Fitting a nanobody to a LytTR domain

Greasy side chains gain from being buried, while charged groups and exposed backbone pay a price for leaving water unless they find new partners. A binder has to satisfy both on this site, where valine, leucine and phenylalanine lie close to glutamate, lysine and arginine. The target is an HTH LytTR-type domain-containing protein from an unclassified Flavihumibacter, and the binder is a nanobody. No experiment backs what follows: structures and binding outcomes alike are computed.

Target sequence: MVTEELLIRNGKKWVVVPQTQIKYIVSENKLCKVVTATHEYLLSTPLQVLEADLPGHVFIKVHRSCIVAWSSITAITDSAIFIDKLELPVSRKILMDIKNRYQKKYY

Starting nanobody: QVQLVESGGGLVQAGGSLRLSCTASGRTDGIIQNAWFRQAPGKEREFLATVLVLSGITYYMDSVKGRFTISRDKGKNTVYLQMDSLKPEDTAVYYCTALRMGSSFTEYWGQGTQVTVSS

This is the structural model for those sequences.
Amino acid sequence: MVTEELLIRNGKKWVVVPQTQIKYIVSENKLCKVVTATHEYLLSTPLQVLEADLPGHVFIKVHRSCIVAWSSITAITDSAIFIDKLELPVSRKILMDIKNRYQKKYY
Amino acid sequence: QVQLVESGGGLVQAGGSLRLSCTASGRTDGIIQNAWFRQAPGKEREFLATVLVLSGITYYMDSVKGRFTISRDKGKNTVYLQMDSLKPEDTAVYYCTALRMGSSFTEYWGQGTQVTVSS
Repeated sequence: MVTEELLIRNGKKWVVVPQTQIKYIVSENKLCKVVTATHEYLLSTPLQVLEADLPGHVFIKVHRSCIVAWSSITAITDSAIFIDKLELPVSRKILMDIKNRYQKKYY
Repeated sequence: QVQLVESGGGLVQAGGSLRLSCTASGRTDGIIQNAWFRQAPGKEREFLATVLVLSGITYYMDSVKGRFTISRDKGKNTVYLQMDSLKPEDTAVYYCTALRMGSSFTEYWGQGTQVTVSS
């Protein structure tokens, strides 16, 4: 079972980060950055390992270097998604996958 | 492989205005966001404003909202910070940044330009 938390090494201690707090994860300068509303955590874990460990109904990989939480997407355009103050260009295929998740609940 | 060069800093009297420029060169085709930060002596680096490249939407910290304006000129790969109603507390080194999305995400920083506001 995949747990609902990540245990992240931060200096001399382990920090528990609930999956519900994670907005997105990006690969940056050979590290992964886990971004929450309040903190950013740097990990040496490869993004593909995190992708395999994170539940697909909670997270989606939208770029080879970026995994986002479904709940963190605040807007969708013809070419991009928005996550707080971040506008991410995404491929047409990814955009269609995202739109299909909401097809029964749009107004 | 993005180089950012700030210019336009200098000495200005309180109540005055300055316009900072930041020109990007190199692999600029993947830049998705620009921002301005500043750092006063003995203080931590402070975020001021950002512009999203695709939409043009801007965000400002409360301390500069209404006085500072970020804008971008796509044709020149240049981002600007118009600073009005300057105060001595605005004295700092000002840095521009670019966030580029390529095979990975990379944040680039300029070397900074000094702004000094005298009373």

Residues are numbered sequentially along each chain, not by an antibody scheme. Each variant mutates the best nanobody so far, called the parent, and is compared with it. At the start, the binder's CDR1 loop touches the target's Pro89, CDR2 lies against its Phe82, Lys85 and Glu87, and CDR3 reaches across Val26, Ser27 and His63.

The binder's Leu52 rests against the target's Phe82, Lys85 and Glu87. Its Phe105 contacts the target's Val26, Ser65, Cys66 and Leu88, and hydrogen bonds backbone to backbone with Ser27. Does the L52E, F105Y variant hold on more tightly?

Prediction: Seemingly not; its grip loosens sharply, and no reliable complex emerges. Glutamate would put a negative charge near the target's Glu87, and tyrosine would push a hydroxyl into a largely greasy patch. Either could be responsible.

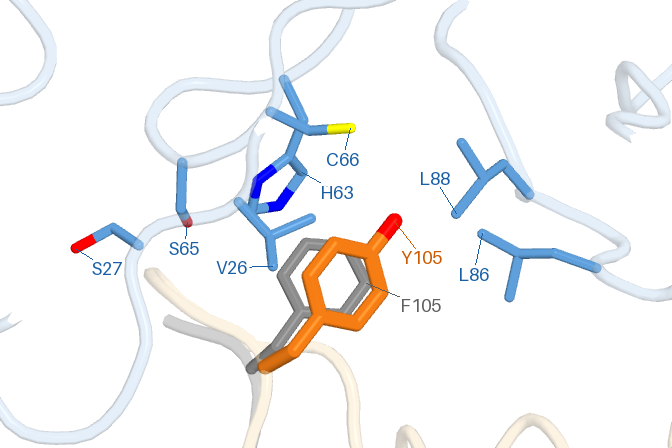
F105Y laid onto the parent's pose near the target's Val26, Ser27 and Leu88, with the old side chain gray, the new one orange and target residues blue. These views use one predicted model apiece and draw its polar contacts as dashes; the text follows the consensus of the predictions, so the two can differ.

In CDR2, Ile57 leans on the target's Phe82 and Tyr59 on its Lys85. Can you tell whether I57N with Y59W damages the interface?

Prediction: Yes, binding likely suffers badly, and the binder's placement becomes uncertain. Asparagine is a poor nonpolar partner for a phenyl ring, and tryptophan may be too broad for the space beside the lysine.

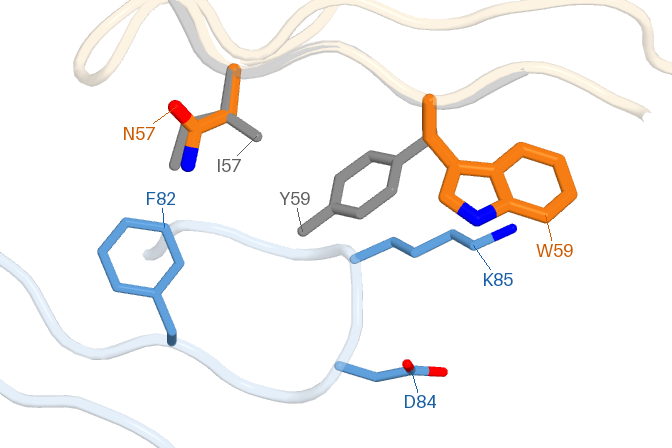
I57N and Y59W on the parent's pose, with the target's Phe82, Asp84 and Lys85.

The binder's Leu54 and Ser55 both hydrogen bond through their backbones to the target's Glu87. Leu54 also packs against it, and the serine side chain adds its own hydrogen bond. Which way do L54Q and S55T shift affinity?

Prediction: Downward; affinity likely drops steeply, with no dependable binding geometry. Threonine keeps the hydroxyl, but its branch may distort the loop cradling the glutamate, while glutamine gives up leucine's nonpolar cover.

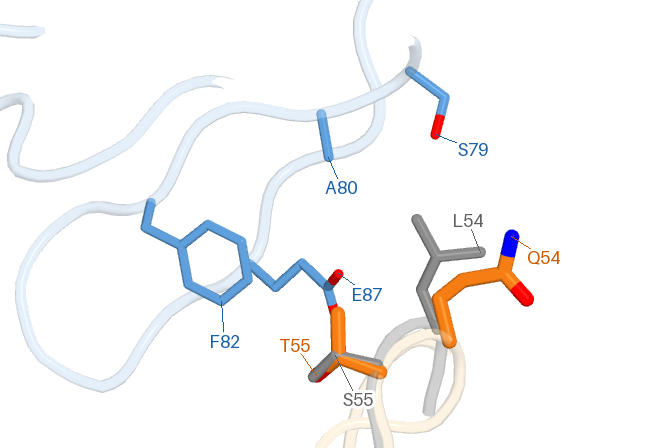
L54Q and S55T overlaid on the parent's pose, near the target's Phe82 and Glu87.

Ser55 holds the target's Glu87, while in CDR3 the backbone of Gly102 hydrogen bonds to the target's His63. What do S55N and G102N do to the interaction?

Prediction: They likely loosen it greatly, leaving no convincing docked structure. Asparagine could overshoot the serine's short hydrogen bond, or crowd a spot where glycine lets the backbone approach closely.

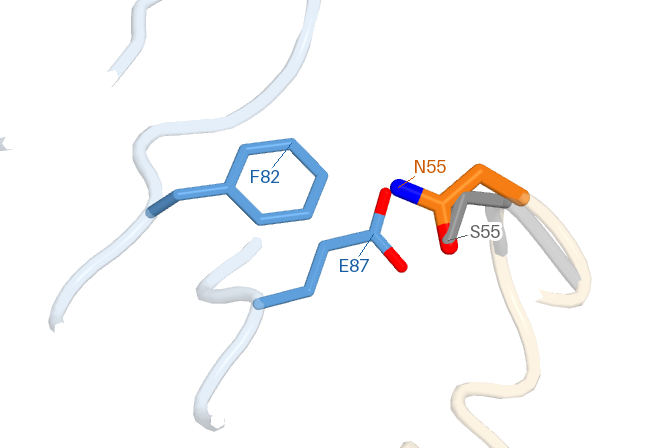
S55N on the parent's pose, beside the target's Phe82 and Glu87.

The binder's Met101 lies against the target's His63 and Pro89, and Phe105 covers the patch around its Val26. Does the M101K, F105E variant grip more firmly?

Prediction: Seemingly not; it holds far less well and finds no clear position. Both mutations put a charge where a nonpolar side chain was packed, and burying those charges is probably costly.

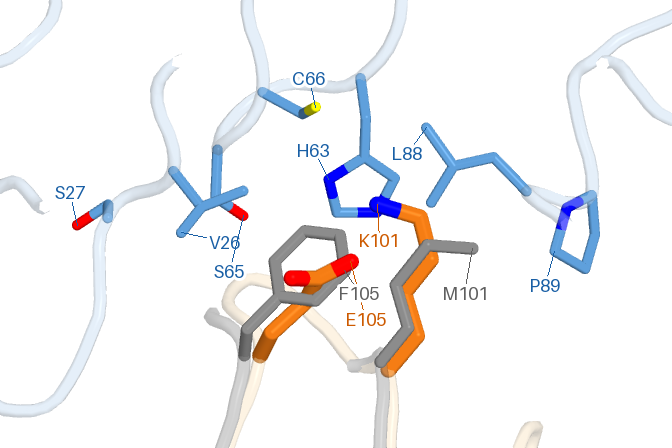
M101K and F105E on the parent's pose, with the target's Val26, His63, Leu88 and Pro89.

Tyr59 sits on the target's Lys85, and Gly102 bonds to its His63. Do Y59F and G102R harm the interface?

Prediction: Yes, binding likely suffers severely, and the modelled complex is unreliable. Phenylalanine removes only a hydroxyl, so the leap from glycine to arginine is the more natural suspect, though the pairing cannot establish that.

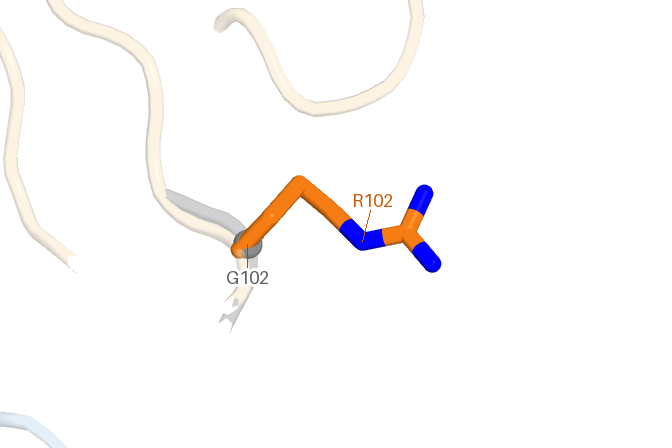
G102R, with no target residue close enough to be drawn.

Ile32 in CDR1 touches the target's Pro89, and Ser103 in CDR3 only grazes its Arg64 and Ser65. In which direction do I32M and S103Q move affinity?

Prediction: Downward; affinity likely drops. Yet Met32 reaches the target's Leu88 as well as Pro89, and Gln103 packs against Arg64 and hydrogen bonds to it. These contacts do not explain the loss, though both longer side chains may pay for being held still.

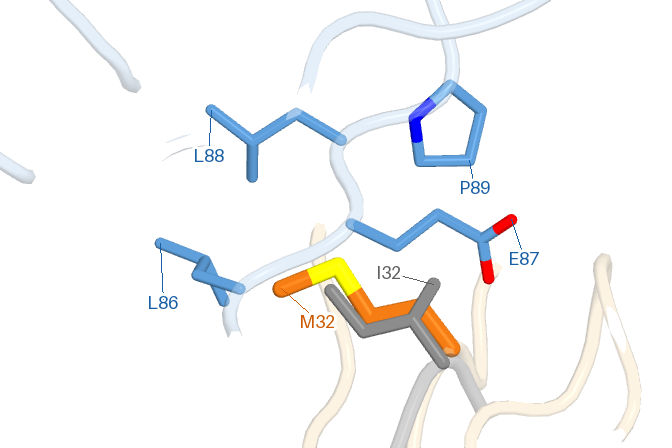
I32M beside the target's Leu88 and Pro89.

Met101 contacts the target's His63 and Pro89, with Ser103 at the fringe of its Arg64 and Ser65. What do M101L and S103G do to the interaction?

Prediction: They likely tighten it, and this variant becomes the parent. Leu101 keeps methionine's partners, and the Gly103 backbone hydrogen bonds to the target's Ser65. The binder's Ser104 gains a bond to the target's Ser27 backbone, Phe105 trades Leu88 for Leu86, and Leu52 slips away from Phe82 and Glu87. A less floppy side chain at 101 and a more pliable backbone at 103 may let CDR3 settle better.

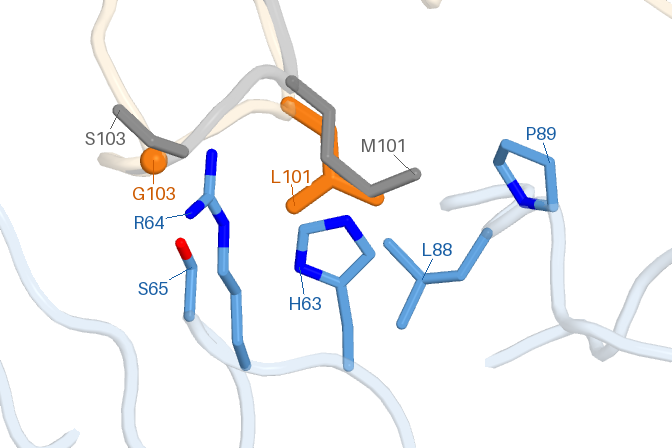
M101L and S103G, with the target's His63, Arg64, Ser65 and Pro89.

In this parent, Leu101 packs against the target's His63 and Pro89, and the Gly102 backbone bonds to its Ser65. Does the L101G, G102Y variant hold on more tightly?

Prediction: Seemingly not; its grip weakens drastically, and no trustworthy arrangement appears. Moving the bulk along by one residue probably empties a useful packing spot while obstructing the backbone's approach.

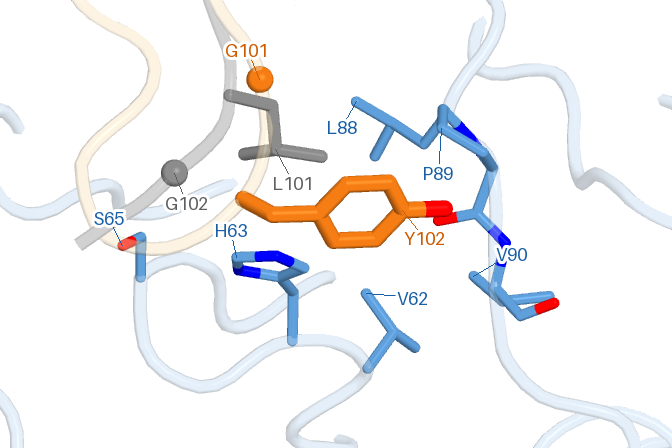
L101G and G102Y on the parent's pose, near the target's His63, Ser65 and Pro89.

Gly102 bonds to the target's Ser65, while Phe105 now rests on its Val26 and Leu86 and still pairs with the Ser27 backbone. Would G102Q with F105W damage the interface?

Prediction: Yes, binding likely suffers heavily, with no well-defined complex. Both replacements are larger, and CDR3 may lack room for one or both.

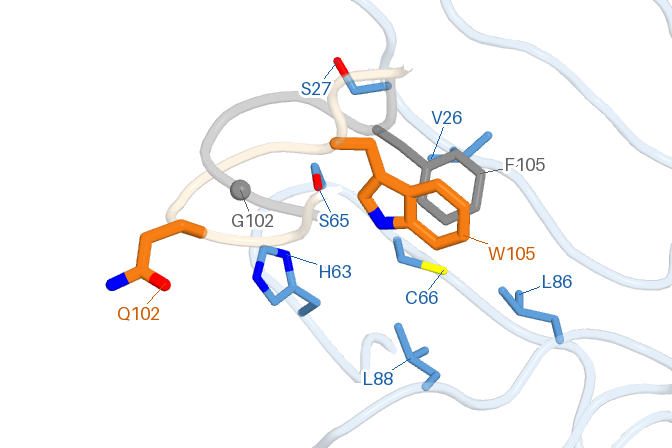
G102Q and F105W, with the target's Val26, Ser27, Ser65 and Leu86.

The binder's Leu52 now just brushes the target's Phe82, Lys85 and Glu87, and its Glu107 is in marginal contact with the target's Glu28. Which way do L52P and E107N shift affinity?

Prediction: Upward; affinity likely rises, and both mutations carry forward. Pro52 packs against the target's Glu87, while Asn107 stays peripheral. The binder's Gln33 now lies against the target's Leu86 and hydrogen bonds to the backbone of Lys85 and Glu87. Some packing goes: Ile57 leaves the target's Phe82, Leu101 its Pro89, and Phe105 its Leu86. Proline may brace CDR2, and asparagine may relieve repulsion from Glu28, but their contributions cannot be separated.

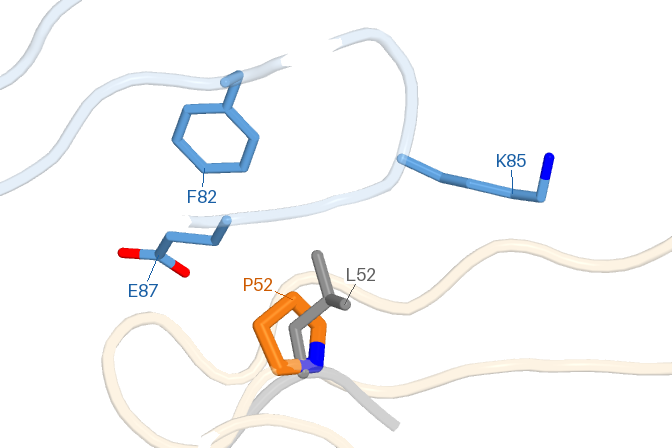
L52P among the target's Phe82, Lys85 and Glu87.

The binder's Thr50 touches the target's Lys85, and Pro52 its Glu87. What do T50R and P52V do to the interaction?

Prediction: They likely loosen it a great deal, and the docking becomes doubtful. Arginine would bring a large positive group up to a lysine, while valine lacks the ring that may be shaping CDR2.

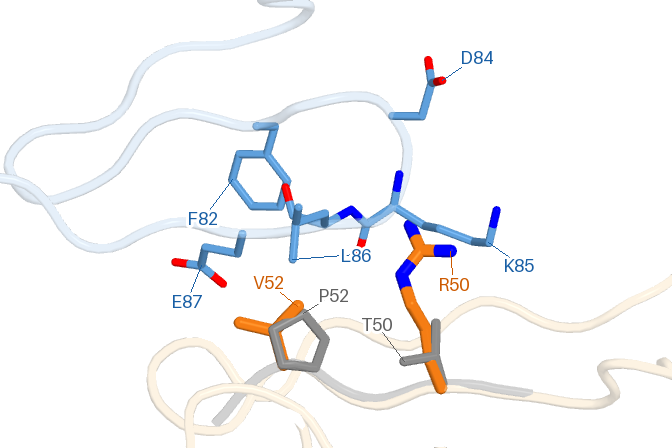
T50R and P52V on the parent's pose, with the target's Lys85, Leu86 and Glu87.

Pro52 sits against the target's Glu87, and Leu101 against its His63. Does the P52D, L101N variant bind more tightly?

Prediction: Seemingly not; it holds much more weakly and has no settled orientation. Like the earlier glutamate at 52, aspartate may be repelled by the target's Glu87. Asparagine resembles leucine in shape but offers little greasy surface.

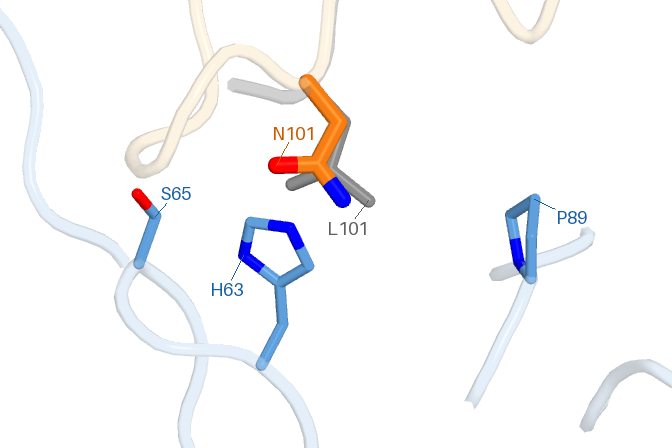
L101N on the parent's pose, near the target's His63, Ser65 and Pro89.

Gly102 bonds to the target's Ser65, and Ser104 now bonds to the backbone of its Asn29. Do G102Q and S104E hurt the interface?

Prediction: Yes, binding likely suffers greatly. Gln102 makes no lasting contact, while Glu104 packs against the target's Glu28 and bonds to the backbone of Asn29 and Lys30. Phe105 shifts from the target's Tyr24 to Cys66. Losing the Ser65 bond, or bringing like charges together, may outweigh the additions.

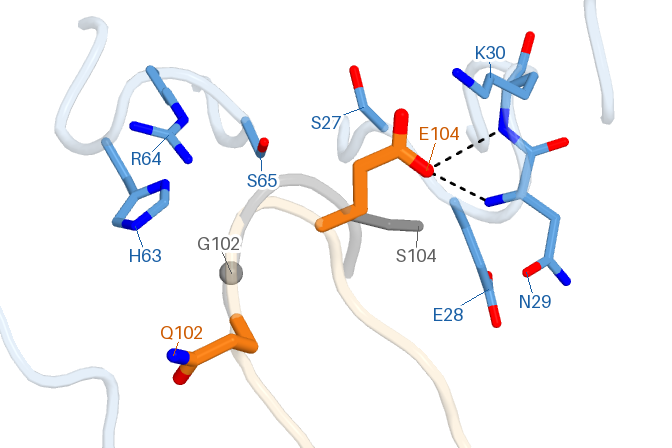
G102Q and S104E, with the target's Glu28, Asn29, Lys30 and Ser65.

Near Gly102 and its bond to the target's Ser65, Phe105 now spans the target's Tyr24, Val26 and Leu88 and pairs with the Ser27 backbone. In which direction do G102F and F105L move affinity?

Prediction: Downward; affinity likely falls a long way. Phe102 finds no stable partner, Leu105 retains only the target's Val26, and Ser104 lets go of Asn29. Leucine seems too small to cover the patch, and a ring at 102 does not compensate.

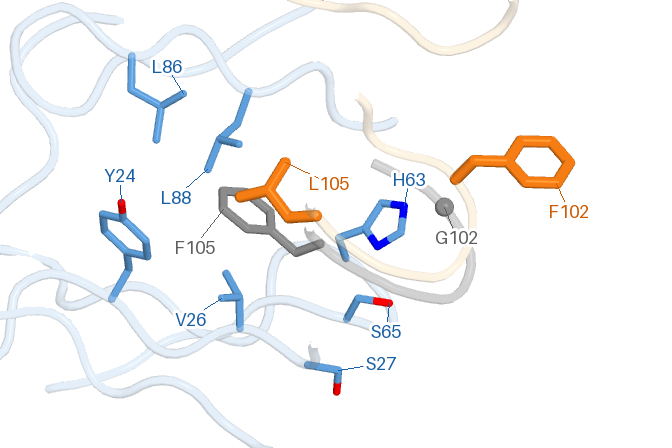
G102F and F105L, with the target's Tyr24, Val26, Ser65 and Leu88.

Leu101 rests on the target's His63, next to the bond between Gly102 and the target's Ser65. What do L101I and G102L do to the interaction?

Prediction: They likely loosen it substantially. Ile101 swaps packing for a backbone bond to His63, and Leu102 has no consistent contact. Ser104 loses the target's Asn29, Phe105 moves from Tyr24 to Cys66, and Ile32 picks up Leu88. These shifts suggest that added bulk or branching reseats the loop.

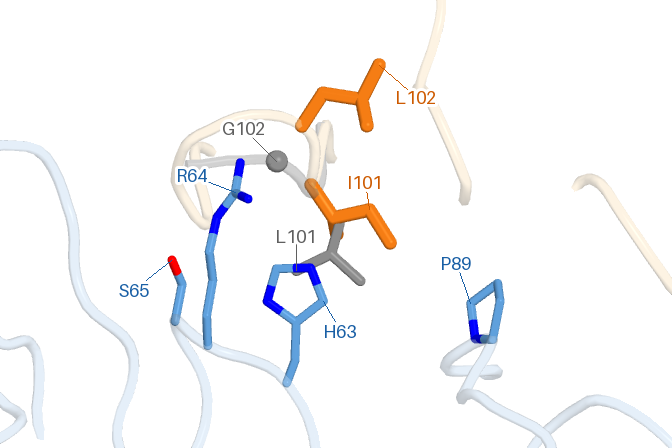
L101I and G102L, near the target's His63, Arg64 and Ser65.

The binder's Leu101 packs against the target's His63, while Thr106 hardly reaches its Glu28 and Asn29. Does the L101N, T106R variant hold on more firmly?

Prediction: Seemingly not; its grip slackens markedly, and no credible complex forms. Arginine could in principle pair with Glu28, but any such benefit probably cannot offset a polar residue at 101.

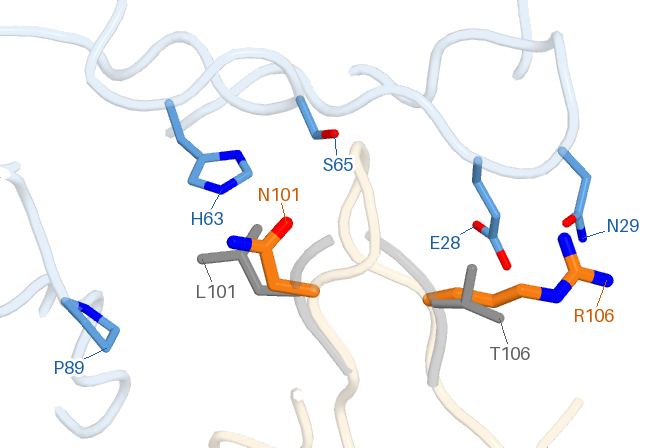
L101N and T106R on the parent's pose, with the target's Glu28, Asn29 and His63.

The Gly103 backbone bonds to the target's Ser65, and Thr106 skirts its Glu28 and Asn29. Can you tell whether G103D with T106V damages the interface?

Prediction: No, it likely benefits binding, and both mutations are kept. Asp103 forms a salt bridge with the target's Arg64 in place of the Ser65 bond, while Val106 stays at the margin. Unlike the earlier glutamine, aspartate offers a complementary charge on a short side chain. That is a plausible source of the gain, though valine may also help by favoring an extended backbone.

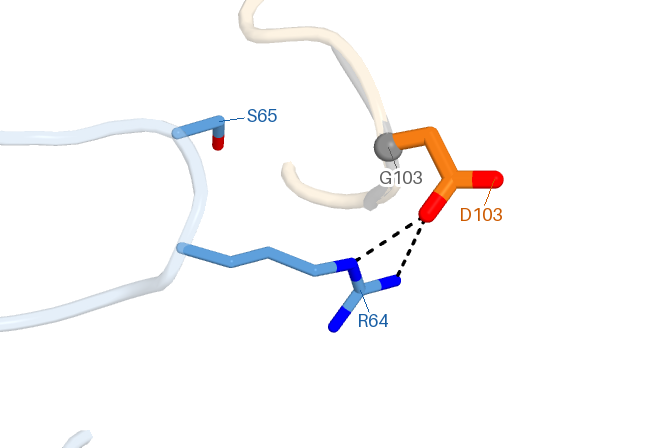
G103D beside the target's Arg64 and Ser65.

This variant is the best overall. It carries L52P, M101L, S103D, T106V and E107N relative to the start, is predicted to bind far better, and has a confidently modelled interface.

Final nanobody: QVQLVESGGGLVQAGGSLRLSCTASGRTDGIIQNAWFRQAPGKEREFLATVPVLSGITYYMDSVKGRFTISRDKGKNTVYLQMDSLKPEDTAVYYCTALRLGDSFVNYWGQGTQVTVSS

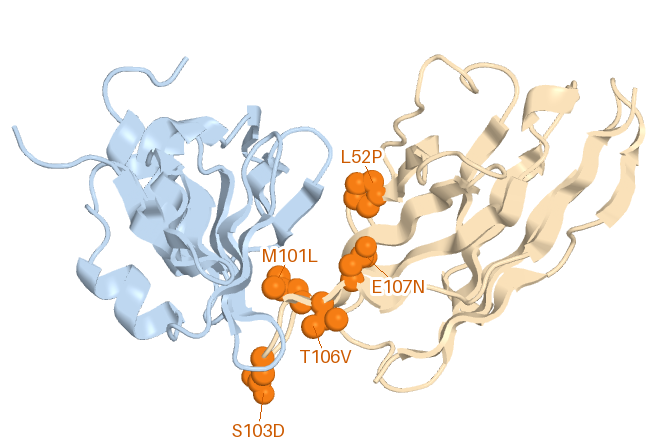
The final complex, with the target pale blue, the binder pale orange and side chains that differ from the start as orange spheres.

So what does this target want? Since the mutations came in pairs, each preference is an inference. Along the target's Lys85 to Pro89 stretch, the predictions favor a compact proline at binder position 52, with Leu54 and Ser55 cradling Glu87 and Gln33 bonding to exposed backbone. Thr50 and Tyr59 flank the target's Lys85, and Ile32 covers its Pro89.

In CDR3, they favor leucine at 101 against the target's His63, glycine at 102 for a close approach to Ser65, a short acid at 103 for Arg64, and serine at 104 for the Asn29 backbone. Position 105 suits phenylalanine, spread over the target's Tyr24, Val26 and Leu88 while its backbone pairs with Ser27. Neutral residues suit the margin at 106 and 107.

They argue against acids near the target's Glu87 or Glu28, a long positive side chain beside its Lys85, and polar residues at binder position 101. Most consistently, every variant that replaces Gly102 or Phe105 is predicted to bind far worse than its parent.